Engineer: The target is a YpoC family protein from an unclassified Psychrobacillus: MWKFKDVNFDEEFAQWEQLQHQLTELFKHKSESKIELMSLGIQLFESILVKVEEITFQREEIAQSTVSPLNVSERYEFVLSNSGNYAAFRQLDELFKETKKIIARKRVMERAQATESL

The starting binder is this nanobody: QVQLQESGGGLVQAGDSLRLSCAASGRTSSLKITGWFRQAPGKEREFVAASGVINIYADSVKGRFTISRNNAKNTVYLQMNSLKPEDTAVYYCVAGVRGSFLRFRGGEGIDYWGQGTQVTVSS

Folding the sequences together gives this model.
């Protein structure tokens, strides 16, 4: 059984950082390529949730994910329905940042619990 | 606008391997996710595998099935190893123009279905 401390999410967050820079330019220039990269960003965000399934052995859903931000369901529906919209891009970026913080908190809690058990 | 044609199904013995192919034609540049669903006799259609930025699999096939693509041929493959009688089903190639894996896995956002190919695994 995997723990949050044993699973690497750095590649996914690093890939988002690269996409986020590219999307900023694409939205600035109103490029059609923004739709394609938003699709990749959505898939990348969900790949994090798929990795969490390996830790929890539970099917992850956006609204009930172990790492989901507050009010995620309505926010994420906006992203999926409006992927060509700059506000949807900004919302997706916030979801990545919030999820990263939640993962970091779970790792800290796991280390504290492990020390307590010794 | 997009047509999906499966091939490679058949009758095999438990423990055998089989490779399914799905050729896509038409406006294939719009496809964001491609994959496979299956339907066993008397059961609902169920997710098998999807390919996009990553590949994802149903728990029942992880480690046995591998999805792959040849983009030059607009073709998606499902390599099925260590087949079991429980894998007996009609296998459908599927594709979607939206980018959500979780919706696709749940049967939403599937815009195109192939006709299906029968896979039968005998004991």
């Amino acid at each position: 059984m995997w723990k949050f401390k044993d699973v690497n999410f750095d590649e996914e967050f690093a890939q988002w950082e690269q996409l986020q820079h590219q999307l900023t330019e694409l939205f600035k220039h109103k490029s059609e390529s923004k739709i394609e990269l938003m699709s990749l960003g959505i898939q990348l965000f969900e790949s994090i949730l798929v990795k969490v399934e390996e830790i929890t052995f539970q099917r992850e859903e956006i609204a009930q994910s172990t790492v989901s931000p507050l009010n995620v369901s309505e926010r994420y529906e906006f992203v999926l329905s409006n992927s060509g919209n700059y506000a949807a891009f900004r919302q997706l970026d916030e979801l990545f940042k919030e999820t990263k913080k939640i993962i970091a908190r779970k790792r800290v809690m796991e280390r504290a619990q492990a020390t307590e058990s010794l | 606008q997009v047509q999906l044609q499966e091939s490679g199904g058949g009758l095999v013995q438990a423990g055998d391997s089989l490779r399914l192919s799905c050729a896509a034609s038409g406006r294939t540049s719009s496809l964001k996710i491609t994959g496979w669903f299956r339907q066993a006799p008397g059961k609902e259609r169920e997710f098998v595998a999807a390919s996009g930025v990553i590949n994802i699999y149903a728990d029942s096939v992880k480690g046995r099935f591998t999805i792959s693509r040849n983009n030059a041929k607009n073709t998606v493959y499902l390599q099925m190893n260590s087949l079991k009688p429980e894998d007996t089903a009609v296998y459908y190639c599927v594709a979607g123009v939206r980018g959500s894996f979780l919706r696709f896995r749940g049967g939403e956002g599937i815009d195109y279905w192939g006709q299906g190919t029968q896979v039968t695994v005998s004991s």

Analyst: All structures and binding effects here are computed predictions, not measurements.

Engineer: The first step is L102I in CDR3, numbering each chain sequentially. Binder Leu102 rests against target Glu46, Leu49 and Ile62, and its backbone hydrogen-bonds to Glu46. Does the substitution favour or disfavour binding?

Analyst: It strongly disfavours predicted binding, so the starting design remains the incumbent. No reliable pose emerges. Isoleucine branches beside the backbone and may disturb that hydrogen bond.

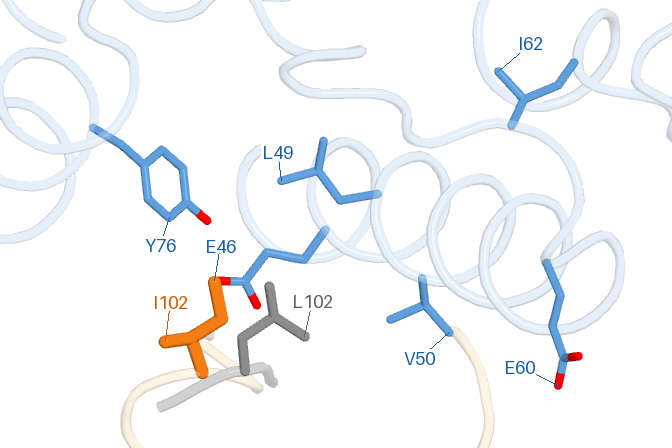
L102I beside target Glu46, Leu49 and Ile62, with the old side chain gray, the new one orange and target residues blue. Only one of the repeated predictions is pictured each time, with dashes for its possible hydrogen bonds; the text goes by what most predictions agree on, which may be fewer bonds.

Engineer: Binder Ile54, in CDR2, touches target Ser47, and binder Arg103 forms a salt bridge with target Glu77. True or false: I54V with R103Y weakens binding.

Analyst: True, it is predicted to be far weaker, and both are dropped. The model cannot place this variant confidently. Losing the charge pair could explain that, but the substitutions are not separated.

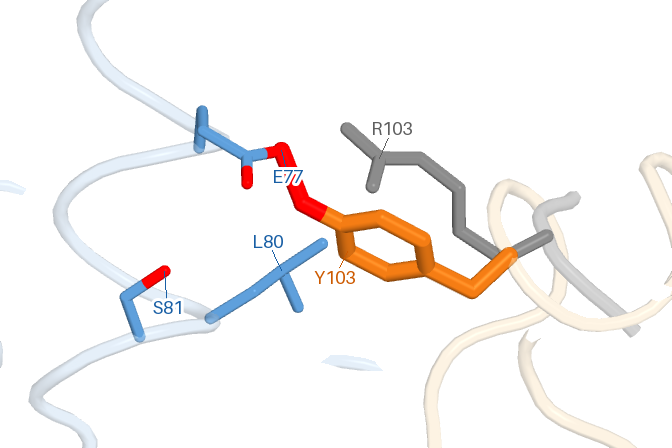
R103Y near target Glu77, Leu80 and Ser81.

Engineer: Next come G52N and R105S. Binder Gly52 grazes target Gln43. Binder Arg105 pairs with target Glu53, hydrogen-bonds to the target's Glu60 backbone and lies against its like-charged Arg59. Is binding increased, decreased or unchanged?

Analyst: Greatly decreased in the prediction, so the incumbent stays. There is no dependable pose to show whether crowding at 52 or losing the arginine's contacts is responsible.

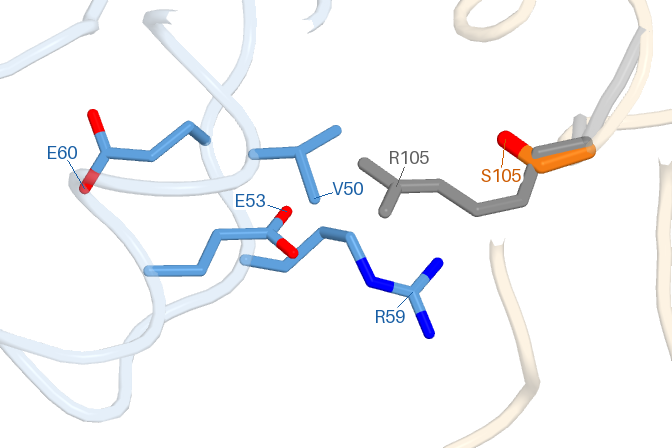
R105S laid onto the earlier pose, near target Glu53, Arg59 and Glu60.

Engineer: Binder Ser100 hydrogen-bonds to target Glu46 and touches target Leu80. Is S100R good or bad for binding?

Analyst: Very bad, as modelled, and it is discarded. No convincing complex forms. Although the target is acidic here, arginine is probably too bulky to replace a small hydroxyl side chain.

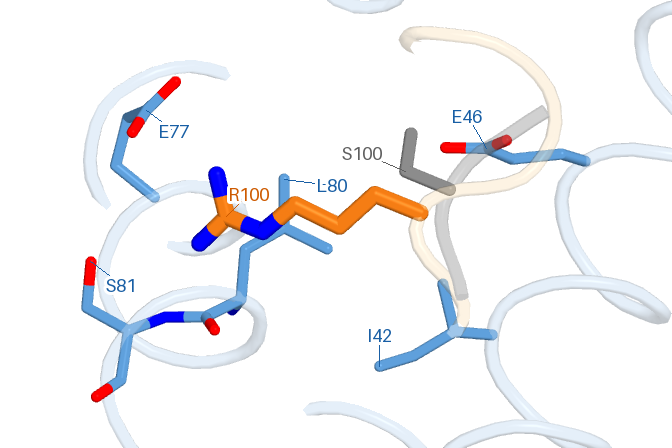
S100R laid onto the earlier pose, near target Glu46, Glu77 and Leu80.

Engineer: Take G52R with S100Q, replacing the glycine near target Gln43 and the serine bonded to target Glu46. Is that a better or a worse binder?

Analyst: A worse binder by prediction, so neither is kept. The nanobody docks differently. Its Arg52 forms salt bridges with target Glu46 and Glu77 and leans on target Tyr76, while its Gln100 only brushes target Ser73. The new charge pairs apparently fail to make up for the original arrangement.

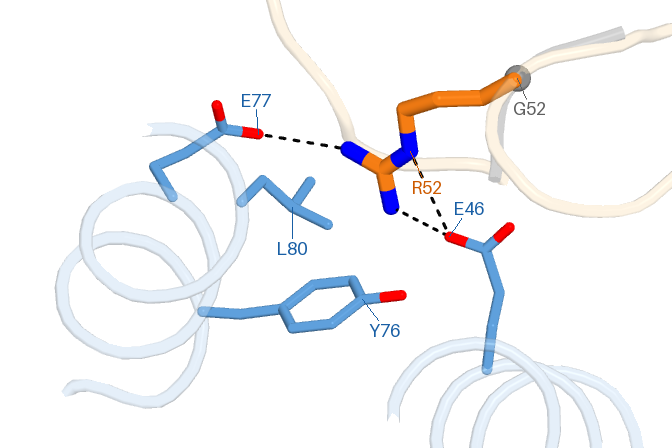
G52R near target Glu46, Tyr76 and Glu77, with the old binder laid onto the new pose.

Engineer: Binder Lys32, in CDR1, pairs with target Glu36, touches target Ser39 and makes a backbone hydrogen bond to target Gln43. Is K32R with R103N, which replaces the partner of target Glu77, an upgrade over the incumbent?

Analyst: No, it is a large predicted downgrade, and both are dropped. The pose is uncertain. Both variants lacking Arg103 fare badly, hinting that its salt bridge matters, though each carries another substitution.

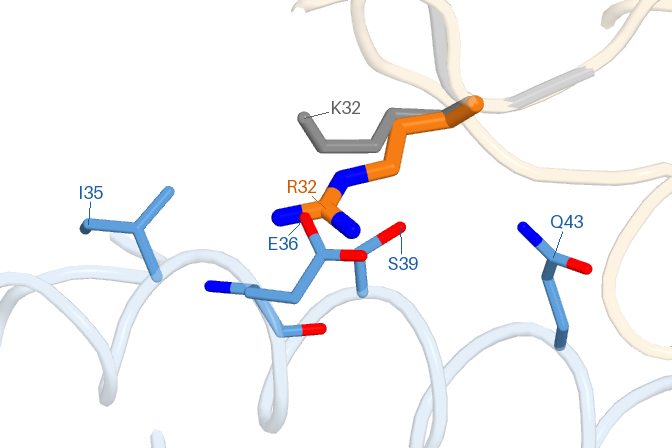
K32R laid onto the earlier pose, near target Glu36, Ser39 and Gln43.

Engineer: K32A removes the lysine paired with target Glu36, and R98Q replaces a CDR3 arginine with no consistent target contact. Does this pair favour or disfavour binding?

Analyst: It favours predicted binding and becomes the incumbent. Binder Ala32 keeps only the backbone bond to target Gln43, and binder Gln98 meets target Leu80. Binder Gly99 gains a backbone-to-backbone hydrogen bond with target Gln43, and binder Leu102 reaches target Glu61, while binder Lys62 loses its salt bridge to target Glu54. The smaller side chains may let CDR3 settle better, but neither can be credited alone.

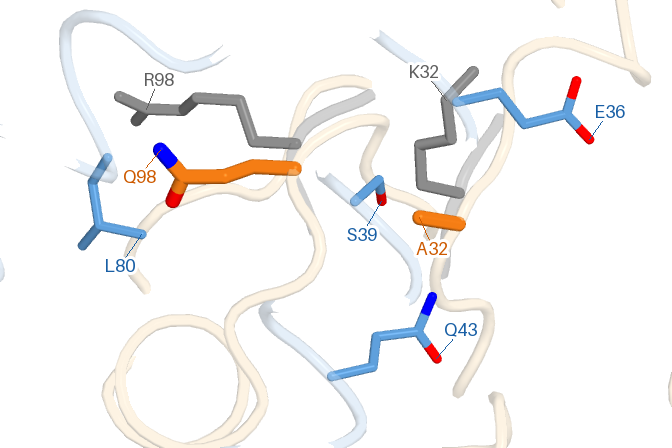
K32A and R98Q with target Glu36, Ser39, Gln43 and Leu80.

Engineer: Binder Phe101 lies against target Gln43, binder Leu102 contacts the patch around target Ile62, and both backbones bond to target Glu46. True or false: F101N with L102I weakens binding.

Analyst: True, computed binding is far weaker, so the incumbent stands. In a different pose, binder Asn101 hydrogen-bonds to the target's Ser83 and Leu80 backbone, and the binder's Ile102 backbone bonds to target Ser39. Losing the grip on target Glu46 is a plausible cause, and L102I alone already harms the starting design.

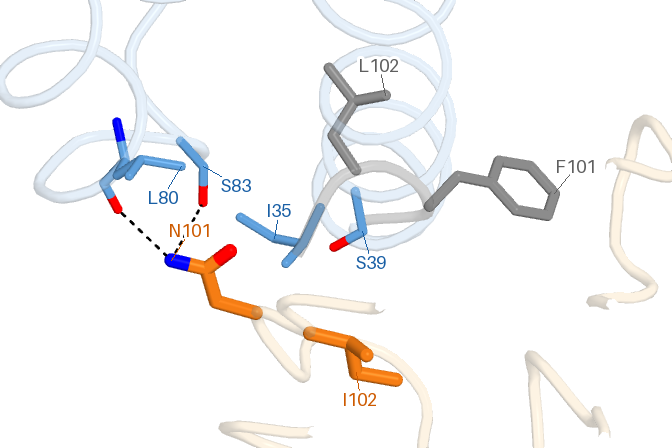
F101N and L102I near target Ser39, Leu80 and Ser83, with the old binder laid onto the new pose.

Engineer: F101P with R105Q replaces the ring on target Gln43 and the arginine paired with target Glu53. Is binding increased, decreased or unchanged?

Analyst: Predicted binding is sharply decreased, and neither carries forward. No trustworthy pose results. Proline lacks a backbone NH, so it may break the bond to target Glu46, though losing Arg105 could also contribute.

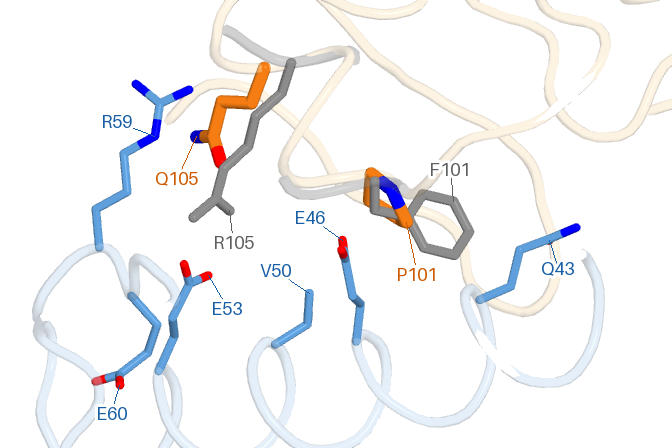
F101P and R105Q laid onto the earlier pose, near target Gln43, Glu46, Glu53 and Arg59.

Engineer: Binder Val97 skims target Ser39, and binder Leu102 sits against target Glu46, Leu49, Glu61 and Ile62. Good or bad for binding: V97A with L102E?

Analyst: Good, by prediction, and this is the new incumbent. The binder's Ala97 backbone bonds to target Ser39. Binder Glu102 keeps the backbone bond to target Glu46 and adds a hydrogen bond to the target's Ile62 backbone, which may offset sitting beside target Glu61. Binder Ile33 now touches target Gln43 and binder Asp59 pairs with target Arg59, while binder Arg105 loses its bond to target Glu60.

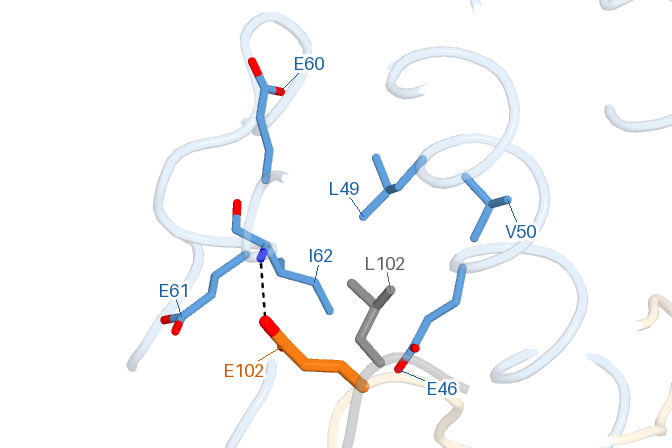
L102E among target Glu46, Leu49, Glu61 and Ile62.

Engineer: Binder Ala97 has that bond to target Ser39, while binder Gln98 now only grazes target Ser39 and Leu80. Does A97S with Q98W make a better or a worse binder?

Analyst: A worse one, as computed, so the incumbent holds. Both new residues merely brush target Ser39. The backbone bond and binder Asp59's salt bridge disappear, and binder Glu102 comes near like-charged target Glu46. The added bulk may nudge the loop out of position.

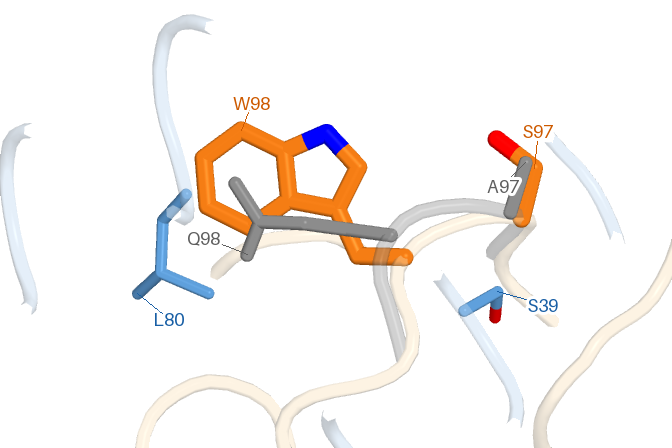
A97S and Q98W near target Ser39 and Leu80.

Engineer: Binder Ala32 bonds through its backbone to target Gln43, and binder Glu102 engages target Glu46, Glu61 and Ile62. Is A32K with E102G an upgrade?

Analyst: No, it is a steep predicted downgrade and is set aside. The binder has no clear placement. Glycine removes the side chain that bonds to target Ile62 and may loosen the loop, but the lysine's share is unknown.

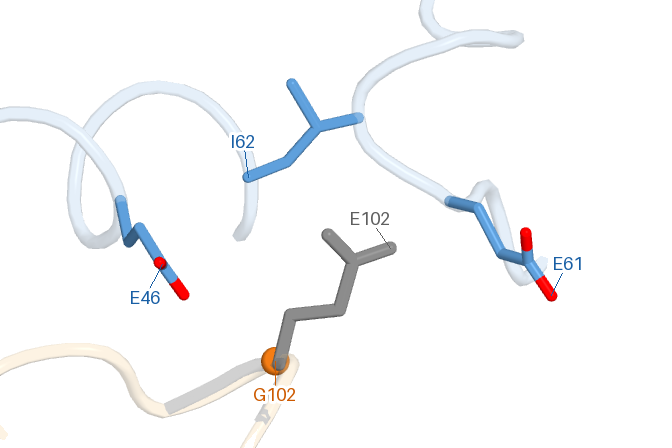
E102G laid onto the earlier pose, near target Glu46, Glu61 and Ile62.

Engineer: Consider A32G alone, where the alanine's only contact is that backbone bond to target Gln43. Does it favour or disfavour binding?

Analyst: It favours modelled binding and joins the incumbent. Binder Gly32 keeps the bond, and binder Ile56 loses contact with target Val50. These contacts don't explain the gain, though glycine might allow a more relaxed backbone.

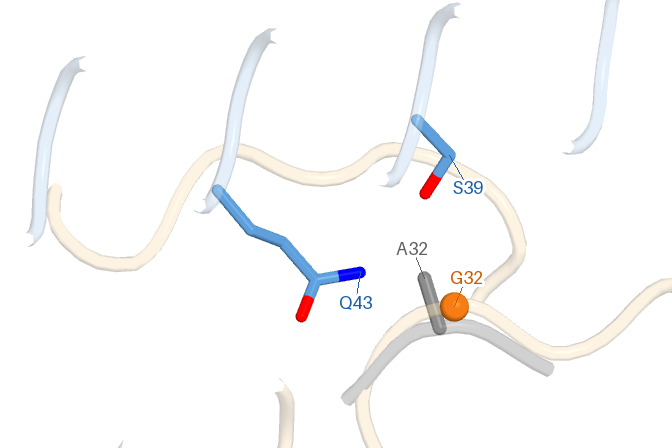
A32G beside target Ser39 and Gln43.

Engineer: E102L restores leucine in place of the glutamate that bonds to target Ile62 and sits beside target Glu61. True or false: it weakens binding.

Analyst: True, predicted binding weakens, so Glu102 stays. The leucine retains the backbone bond and touches target Glu46, Glu61 and Ile62. Binder Ile56 regains target Val50, and binder Arg105 bonds to target Glu53 and Glu60 again. Since this step isolates position 102, it suggests that glutamate's hydrogen bond outweighs those contacts and the nearby like charge.

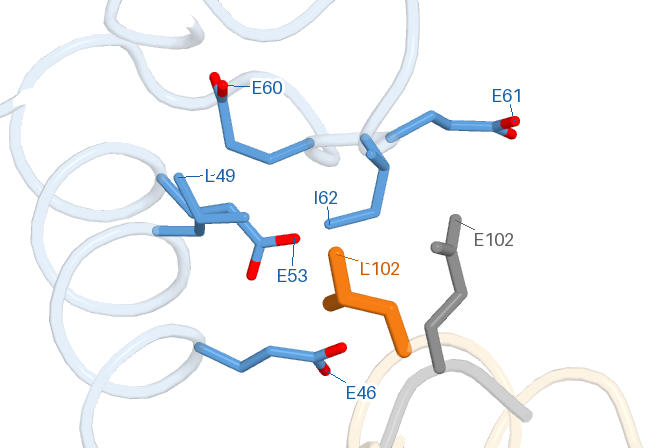
E102L among target Glu46, Glu61 and Ile62.

Engineer: Binder Gly32 bonds to target Gln43, and binder Arg105 now merely lies near target Arg59. Classify binding after G32P with R105Y as increased, decreased or unchanged.

Analyst: Heavily decreased in the prediction, so both are rejected. Binder Pro32 touches target Ser39 but loses the Gln43 bond. Binder Tyr105 lies along target Thr56, Phe57 and Gln58. Binder Ile56 and Phe101 also reach that phenylalanine, and binder Ser100 bonds to target Tyr76. However, binder Ile54, Asp59 and Ala97 lose target Val50, Arg59 and Ser39 respectively. The extra packing seems a poor trade for those anchors.

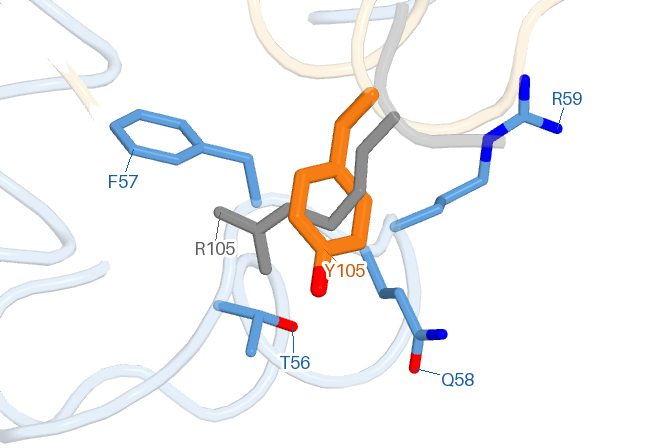
R105Y near target Thr56, Phe57, Gln58 and Arg59.

Engineer: Which design is best overall?

Analyst: The one carrying K32G, V97A, R98Q and L102E, which has a confidently modelled interface and is predicted to bind far better than the start: QVQLQESGGGLVQAGDSLRLSCAASGRTSSLGITGWFRQAPGKEREFVAASGVINIYADSVKGRFTISRNNAKNTVYLQMNSLKPEDTAVYYCVAGAQGSFERFRGGEGIDYWGQGTQVTVSS

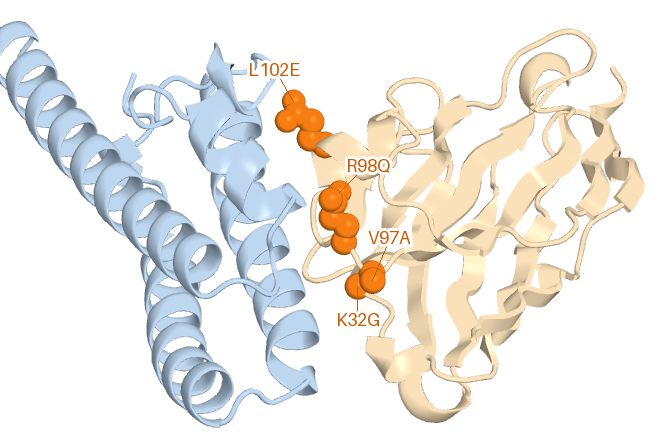
The final complex, with the target pale blue, the binder pale orange and side chains that differ from the start as orange spheres.

Engineer: What does this target want from a binder?

Analyst: The predictions favour hydrogen bonds from the binder's backbone to a target helix: positions 32, 53 and 99 to Gln43, 97 to Ser39, and 101 and 102 to Glu46. They prefer glycine over alanine at 32, a small serine at 100, and glutamate at 102 reaching the target's Ile62 backbone. Binder Ala97 and Gln98 fit too, though neither is tested alone.

Around these, binder Ile33, Val53 and Phe101 supply nonpolar packing against target Gln43, and binder Ile54 covers target Ser47 and Val50. Binder Asp59 and Arg103 complement the charges of target Arg59 and Glu77.

The predictions argue against long side chains at 100 and isoleucine at 102. On paired substitutions only, they also discourage enlarging binder Gly52, putting proline at 32 or 101, and replacing binder Arg103 or Arg105. Extra salt bridges or packing bring no predicted gain where the backbone hydrogen bonds are lost.